Shaping a minibinder against a TonB C-terminal domain

Our target is a TonB C-terminal domain-containing protein from a Verrucomicrobiota bacterium, and the sequence here may be just one domain of it. The site is mostly an extended loop with aromatic, aliphatic and charged side chains, flanked by a few basic residues on helices.

The target sequence: MAPEFHEEKPPPPKNAAKPAGPIKAPQAGVPGTMSITGAKAVAIYAPKPEYPYEAKSRHVTGSGVAVLSVDTASGTVTDATMAQSIGSPILDNATTSTFRRWRFQAGKVAPKVKVPITYTLTGASY

The starting binder, a helical design of 64 residues: QARLSDLSKRQLRLFLEMHRAFDKEGPEKAIANMSPEMRKLYEKNPALRIHSNGQEVREELARQ

Modelled complex:
Amino acid sequence: MAPEFHEEKPPPPKNAAKPAGPIKAPQAGVPGTMSITGAKAVAIYAPKPEYPYEAKSRHVTGSGVAVLSVDTASGTVTDATMAQSIGSPILDNATTSTFRRWRFQAGKVAPKVKVPITYTLTGASY
Amino acid sequence: QARLSDLSKRQLRLFLEMHRAFDKEGPEKAIANMSPEMRKLYEKNPALRIHSNGQEVREELARQ
């Protein structure tokens, strides 16, 4: 009888810095995925997310990565999700809800758009 | 490139009106229904019309 058996709780997340981070430049050439720089060039309406008052009053900041799914024929955003959370549900939700309102020129946008986003005390930037 | 601080109070109010119209009826109808003054501002300031938001415009209006 081994009463000291301990259920191993989650493996520790890898929080050590990777020696080689993401490729130095954004990958604009990935098929079916467009960088935010390319997407801005073909946008009709792409408002920045507003910095929610609750997050602003509590000084909530952070960085994440949003991915937009786009109907290329219409240029409408069909879905927006956080591939990397900002670390705040309030900021994640403000980001994805706003990005779902974006509209692109029909036929000129890739079916995916990748948006690295940072919130500072002055608001969202990308 | 124009900045929100380069705009008059009247122009800032037009940008707020534009954001409301885009959100309410969508960009195609909003662009079709623009007044001549709004259309001139919209066409002259592509970076502002695409990447600003109503919060930024309201804050600039309050500063002026």
């Amino acid at each position: 009888m081994a009463p000291e058996f301990h259920e191993e709780k989650p493996p520790p997340p890898k929080n050590a810095a990777k020696p080689a981070g993401p490729i130095k430049a954004p990958q604009a050439g990935v098929p079916g995925t467009m960088s935010i720089t390319g997407a801005k060039a073909v946008a009709i309406y792409a408002p920045k997310p507003e910095y929610p008052y609750e997050a602003k009053s509590r000084h909530v900041t952070g960085s994440g990565v949003a991915v937009l799914s786009v109907d290329t024929a219409s240029g409408t955003v069909t879905d927006a999700t956080m591939a990397q959370s900002i670390g705040s549900p309030i900021l994640d939700n403000a980001t994805t809800s706003t990005f779902r309102r974006w509209r692109f020129q029909a036929g000129k946008v890739a079916p995916k758009v990748k948006v690295p986003i940072t919130y500072t005390l002055t608001g969202a930037s990308y | 490139q124009a900045r929100l601080s380069d705009l008059s109070k009247r122009q800032l109010r037009l940008f707020l009106e534009m954001h409301r119209a885009f959100d309410k009826e969508g960009p195609e109808k909003a662009i079709a229904n623009m007044s001549p003054e709004m259309r001139k501002l919209y066409e002259k300031n592509p970076a502002l019309r695409i990447h600003s938001n109503g919060q930024e415009v309201r804050e600039e209006l309050a500063r002026q």

The target's loop runs from A43 to Y51, with K40, K56, R101 and R103 nearby. Every structure and effect we discuss comes from a model's prediction of the interface, and none is measured. Each mutant is made from the current lead and compared with it, beginning with the starting design.

We begin with D to I at position 23 and E to V at position 28. This mutant is far less likely to bind, by the model. In the binder's first helix, D23 hydrogen-bonds to the target's Y45 and forms a salt bridge with its R101, while E28, in the second helix, pairs with the target's R103. Hydrocarbon side chains can do neither job, which may be why no reliable complex emerges.

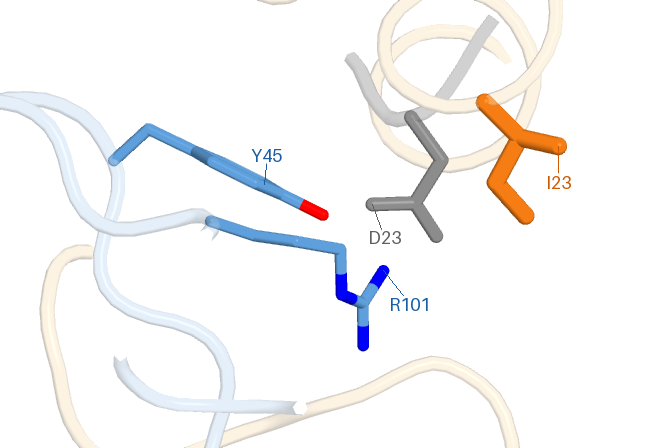
D to I at binder position 23 near target Y45 and R101, with the old side chain gray, the new one orange and target residues blue. Only one of the repeated predictions is pictured each time, with dashes for its possible hydrogen bonds; the discussion ignores those that don't recur across predictions.

Now pair D to I at position 23 with R to T at position 58. The calculation strongly disfavors this and cannot place the binder with confidence. Besides the aspartate's contacts, we give up the salt bridge from R58, in the fifth helix, to the target's E50. The shared mutation makes position 23 a suspect, though it is never changed alone.

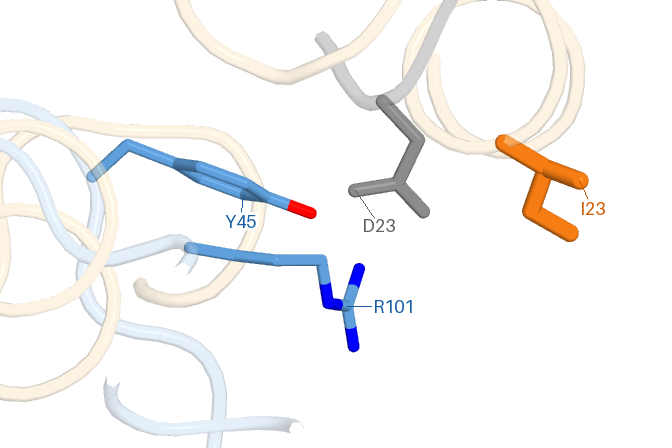
D to I at binder position 23, laid onto the earlier pose, with target Y45 and R101.

Take G to M at position 54 and V to I at position 57, both in the fifth helix. This mutant ranks higher and becomes the current lead. Position 54 only grazes the target's E50 before and after, and 57 has no lasting target contact. Elsewhere, binder H19 gains contact with target P47, and binder I50 settles against A46 and forms a backbone hydrogen bond to Y126. Binder P27 leaves Y45, and the R58 salt bridge goes. Methionine suits a helix better than glycine, so the benefit may be structural, but we cannot separate the two mutations.

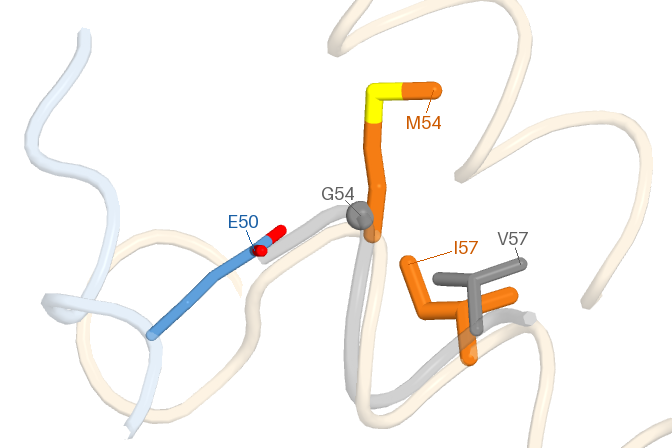
G to M at binder position 54 and V to I at 57, with target E50.

Next come H to Y at position 19 and F to W at position 22. The result is expected to be a much weaker binder. Both original rings, in the first helix, rest against the target's Y45, and H19 also hydrogen-bonds to it. Larger rings may crowd that spot, though without a trustworthy complex this is only an inference.

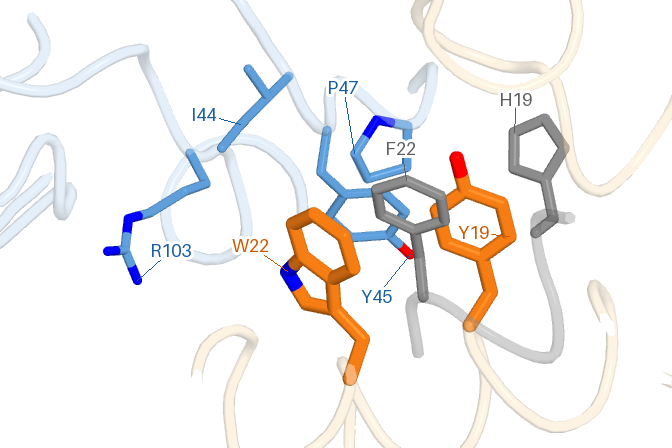
H to Y at binder position 19 and F to W at 22, with target I44, Y45, P47 and R103.

With H to Q at position 19 and E to L at position 56, the design ranks far lower. Glutamine hardly reaches the target's Y45, where histidine offered a ring and a hydrogen bond. Leucine, in the fifth helix, loses the glutamate's salt bridge and packing with the target's K48. Binder I50 also lets go of target Y126, and binder Y42 loses its hydrogen bond to the backbone of target I44.

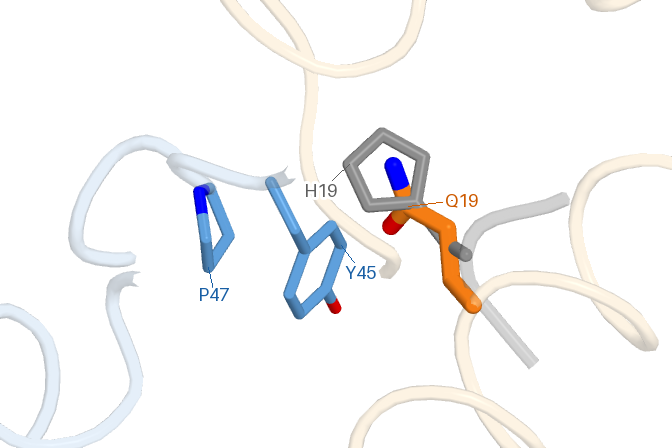
H to Q at binder position 19, with target Y45 and P47.

What about H to I at position 19 alone? The calculation disfavors it. Isoleucine merely brushes the target's Y45, without histidine's hydrogen bond or its contact with P47, and binder H51 loses a backbone hydrogen bond to target K48. This isolates a cost at 19, and suggests that histidine's compact, polar ring fits in a way that tyrosine, glutamine and isoleucine do not.

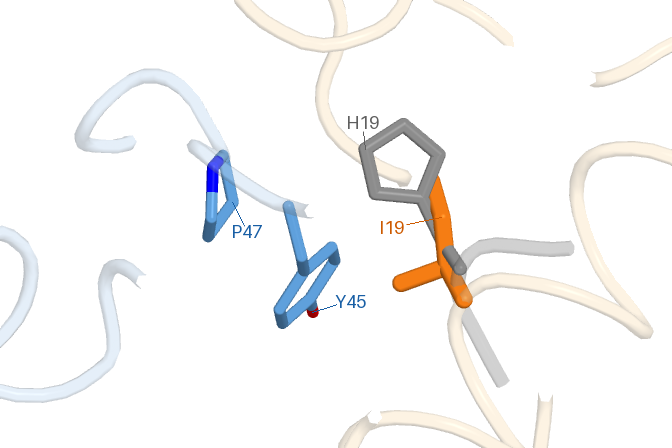
H to I at binder position 19, with target Y45 and P47.

Consider N to K at position 53 with E to V at position 56. By the model, binding becomes much less likely. N53, in the loop before the fifth helix, hydrogen-bonds to the backbone of the target's K48 and P49 and lies against K48 and E50. The mutant puts a long, positive side chain near that target lysine while removing its acidic partner. Either could explain why the placement becomes uncertain.

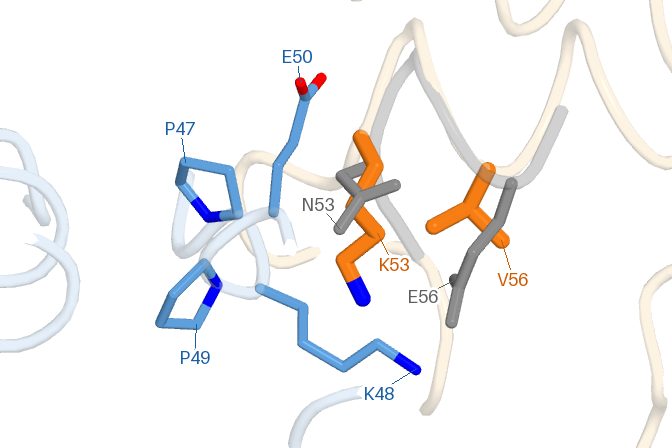
N to K at binder position 53 and E to V at 56, laid onto the earlier pose, with target P47, K48, P49 and E50.

Then we have S to D at position 52 and Q to R at position 55, which together rank much lower. The binder's loop residue S52 makes a backbone-to-backbone hydrogen bond with the target's K48. Q55, in the fifth helix, lies along the target's E50, bonding to it through its own backbone, and also hydrogen-bonds to the backbone of Y51. No dependable complex is predicted, perhaps because the new charges and added bulk disturb this close fit.

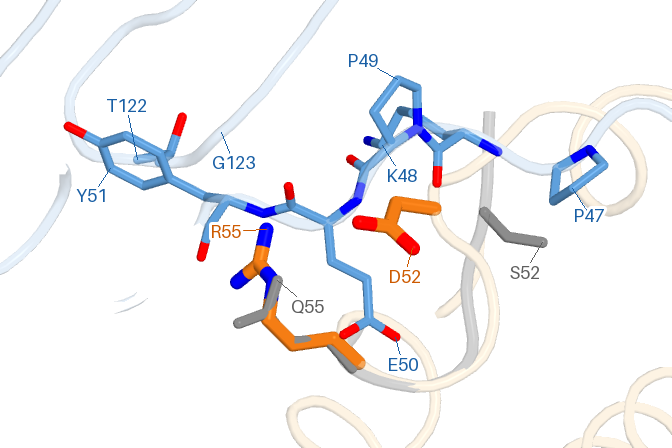
S to D at binder position 52 and Q to R at 55, laid onto the earlier pose, with target P47 through Y51, T122 and G123.

Now try F to E at position 22 and Q to V at position 55. We expect a far weaker binder, and the model finds no convincing arrangement. Glutamate puts a charge where a ring covered the target's Y45, and valine's side chain cannot hydrogen-bond to the backbone of target Y51. The mutations affect separate parts of the site, and either may be responsible.

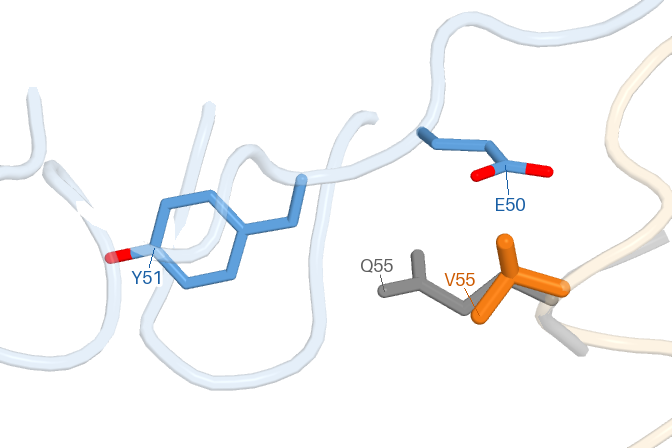
Q to V at binder position 55, laid onto the earlier pose, with target E50 and Y51.

The next mutant carries N to F at position 53. It is heavily disfavored by the calculation, and its docking is unresolved. A phenyl ring is bulkier than asparagine's amide and offers no hydrogen bond to the backbone of the target's K48 and P49. Hydrophobic surface seems a poor substitute here.

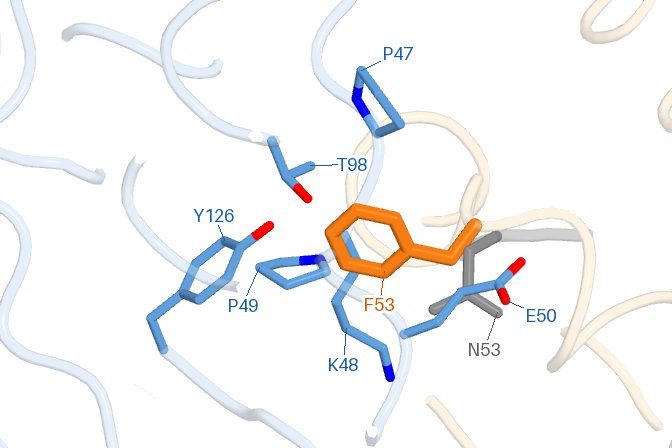
N to F at binder position 53, laid onto the earlier pose, with target P47 through E50, T98 and Y126.

Combine F to N at position 22 with I to R at position 50, and the design is much less likely to bind, by the model. Asparagine removes the aromatic contact with target Y45. Binder I50, in the fourth helix, nestles against the target's K40, A46 and Y126, where arginine would bring a positive charge near a lysine. Both are plausible reasons for the lack of a well-defined complex.

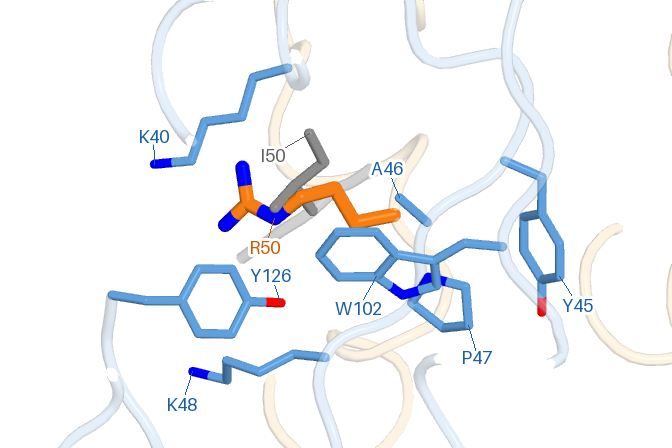
I to R at binder position 50, laid onto the earlier pose, with target K40, Y45 through K48, W102 and Y126.

Moving to the second helix, we change I to W at position 31. This ranks lower. Both side chains only skim the target's I44, so the larger ring adds no real contact. Meanwhile, binder H19 slips off target P47 and binder H51 loses its backbone bond to K48. The extra bulk may be shifting the binder's own helices.

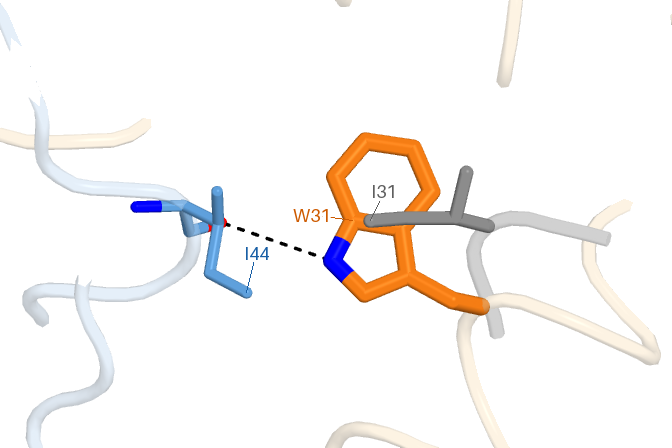
I to W at binder position 31, with target I44.

Here are D to E at position 23 and Y to F at position 42. The ranking is essentially unchanged, and we keep the current lead. Glutamate preserves the hydrogen bond to target Y45 and the salt bridge to R101, and also leans against that arginine. Phenylalanine, in the third helix, loses tyrosine's hydrogen bond to the backbone of target I44, but binder R49 now bonds there. Either acid seems workable at 23, although opposing effects could be cancelling.

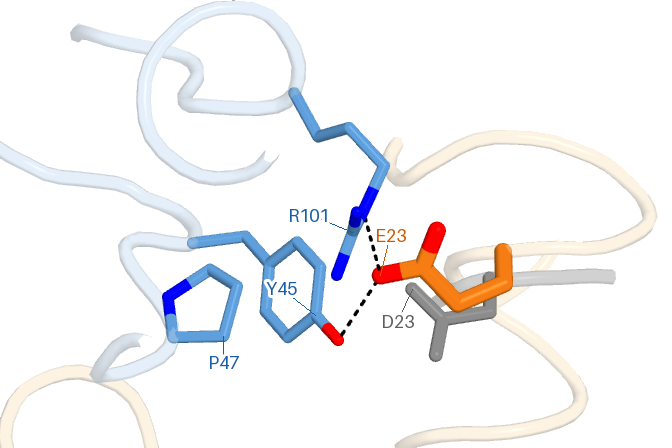
D to E at binder position 23, with target Y45, P47 and R101.

Now change N to Q at position 53. The mutant is expected to be a much weaker binder, and its position on the target is uncertain. Glutamine keeps the amide that bonded to the backbone of target K48 and P49, but holds it one carbon farther out. Together with lysine and phenylalanine, this suggests that the position needs a short reach as well as hydrogen bonding.

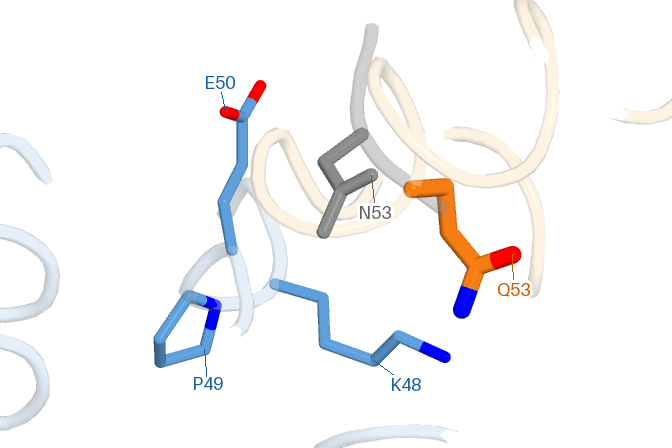
N to Q at binder position 53, laid onto the earlier pose, with target K48, P49 and E50.

Next are R to K at position 20 and K to A at position 29. The calculation favors this pair, and it becomes the current lead. These positions, in the first and second helices, make no consistent target contact before or after, and binder I50 even loses its packing against target Y126. The contacts do not explain the gain.

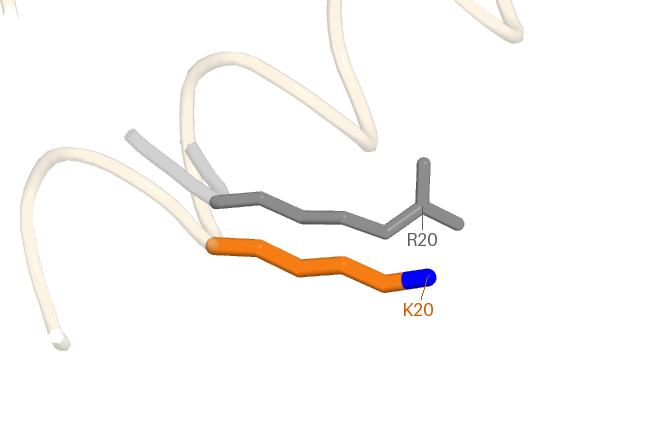
R to K at binder position 20, with no target residue close enough to draw.

With E to R at position 56, the design ranks far lower and has no credible predicted complex. The glutamate formed a salt bridge with the target's K48, and arginine would be expected to repel that lysine. The leucine and valine mutants also lacked the acid, so all are consistent with a need for negative charge here.

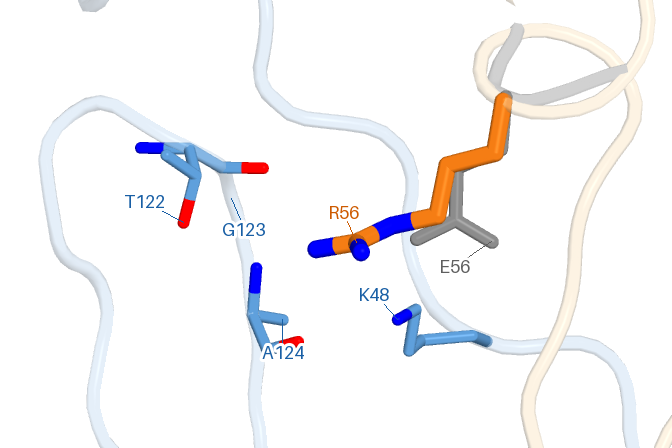
E to R at binder position 56, laid onto the earlier pose, with target K48, T122, G123 and A124.

Now take R to F at position 49, in the fourth helix. This mutant is far more likely to bind, by the model, and becomes the current lead. The arginine's contact was a backbone-to-backbone hydrogen bond with target A46, whereas phenylalanine lays its ring against target Y45. Binder P27 gains contact with I44 and Y45, and binder I50 with I44. Binder I50 leaves target K40, and binder Y42 and S52 lose their hydrogen bonds to the target backbone. Better enclosure of the target's tyrosine probably outweighs those losses.

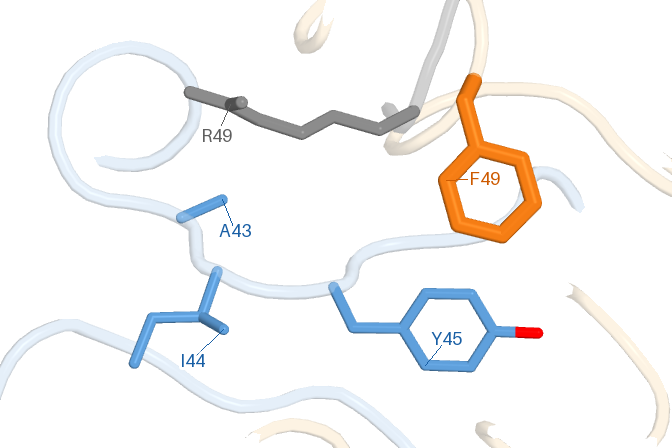
R to F at binder position 49, with target A43, I44 and Y45.

That is the best design overall. It ranks far above the start, with a confidently predicted interface, and carries K20, A29, F49, M54 and I57.

Its sequence: QARLSDLSKRQLRLFLEMHKAFDKEGPEAAIANMSPEMRKLYEKNPALFIHSNMQEIREELARQ

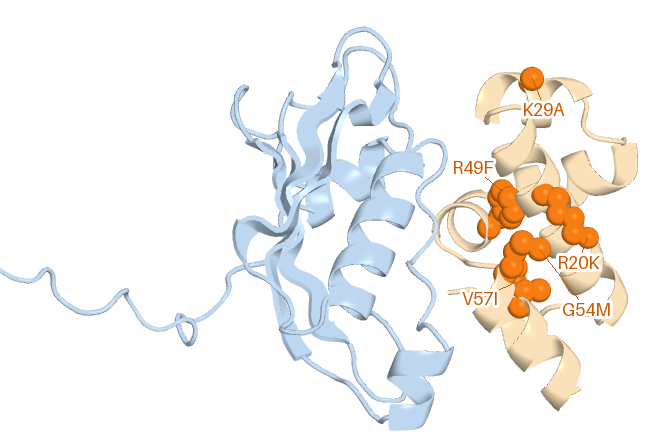
The whole final complex, with the target pale blue, the binder pale orange and the side chains changed from the start as orange spheres.

So what does this target want? The predictions favor surrounding its Y45 with the binder's H19, F22, P27 and F49, while binder I50 covers the target's A43 and I44. Histidine at 19 and phenylalanine at 49 have the clearest support. Along the target's backbone from K48 to Y51, they favor short, precise hydrogen bonding from asparagine at 53, with glutamine at 55 supported less directly.

They also favor acids facing the target's basic residues: binder position 23 toward R101, 28 toward R103, 56 toward K48 and 59 toward K56, though 59 is never varied. The changes to avoid, by these predictions, are lengthening the side chain at 53, reversing the charge at 56, replacing the histidine at 19 and putting tryptophan at 31. On the evidence of paired mutations, be wary too of stripping the acids at 23 and 28 or making 22 and 50 polar.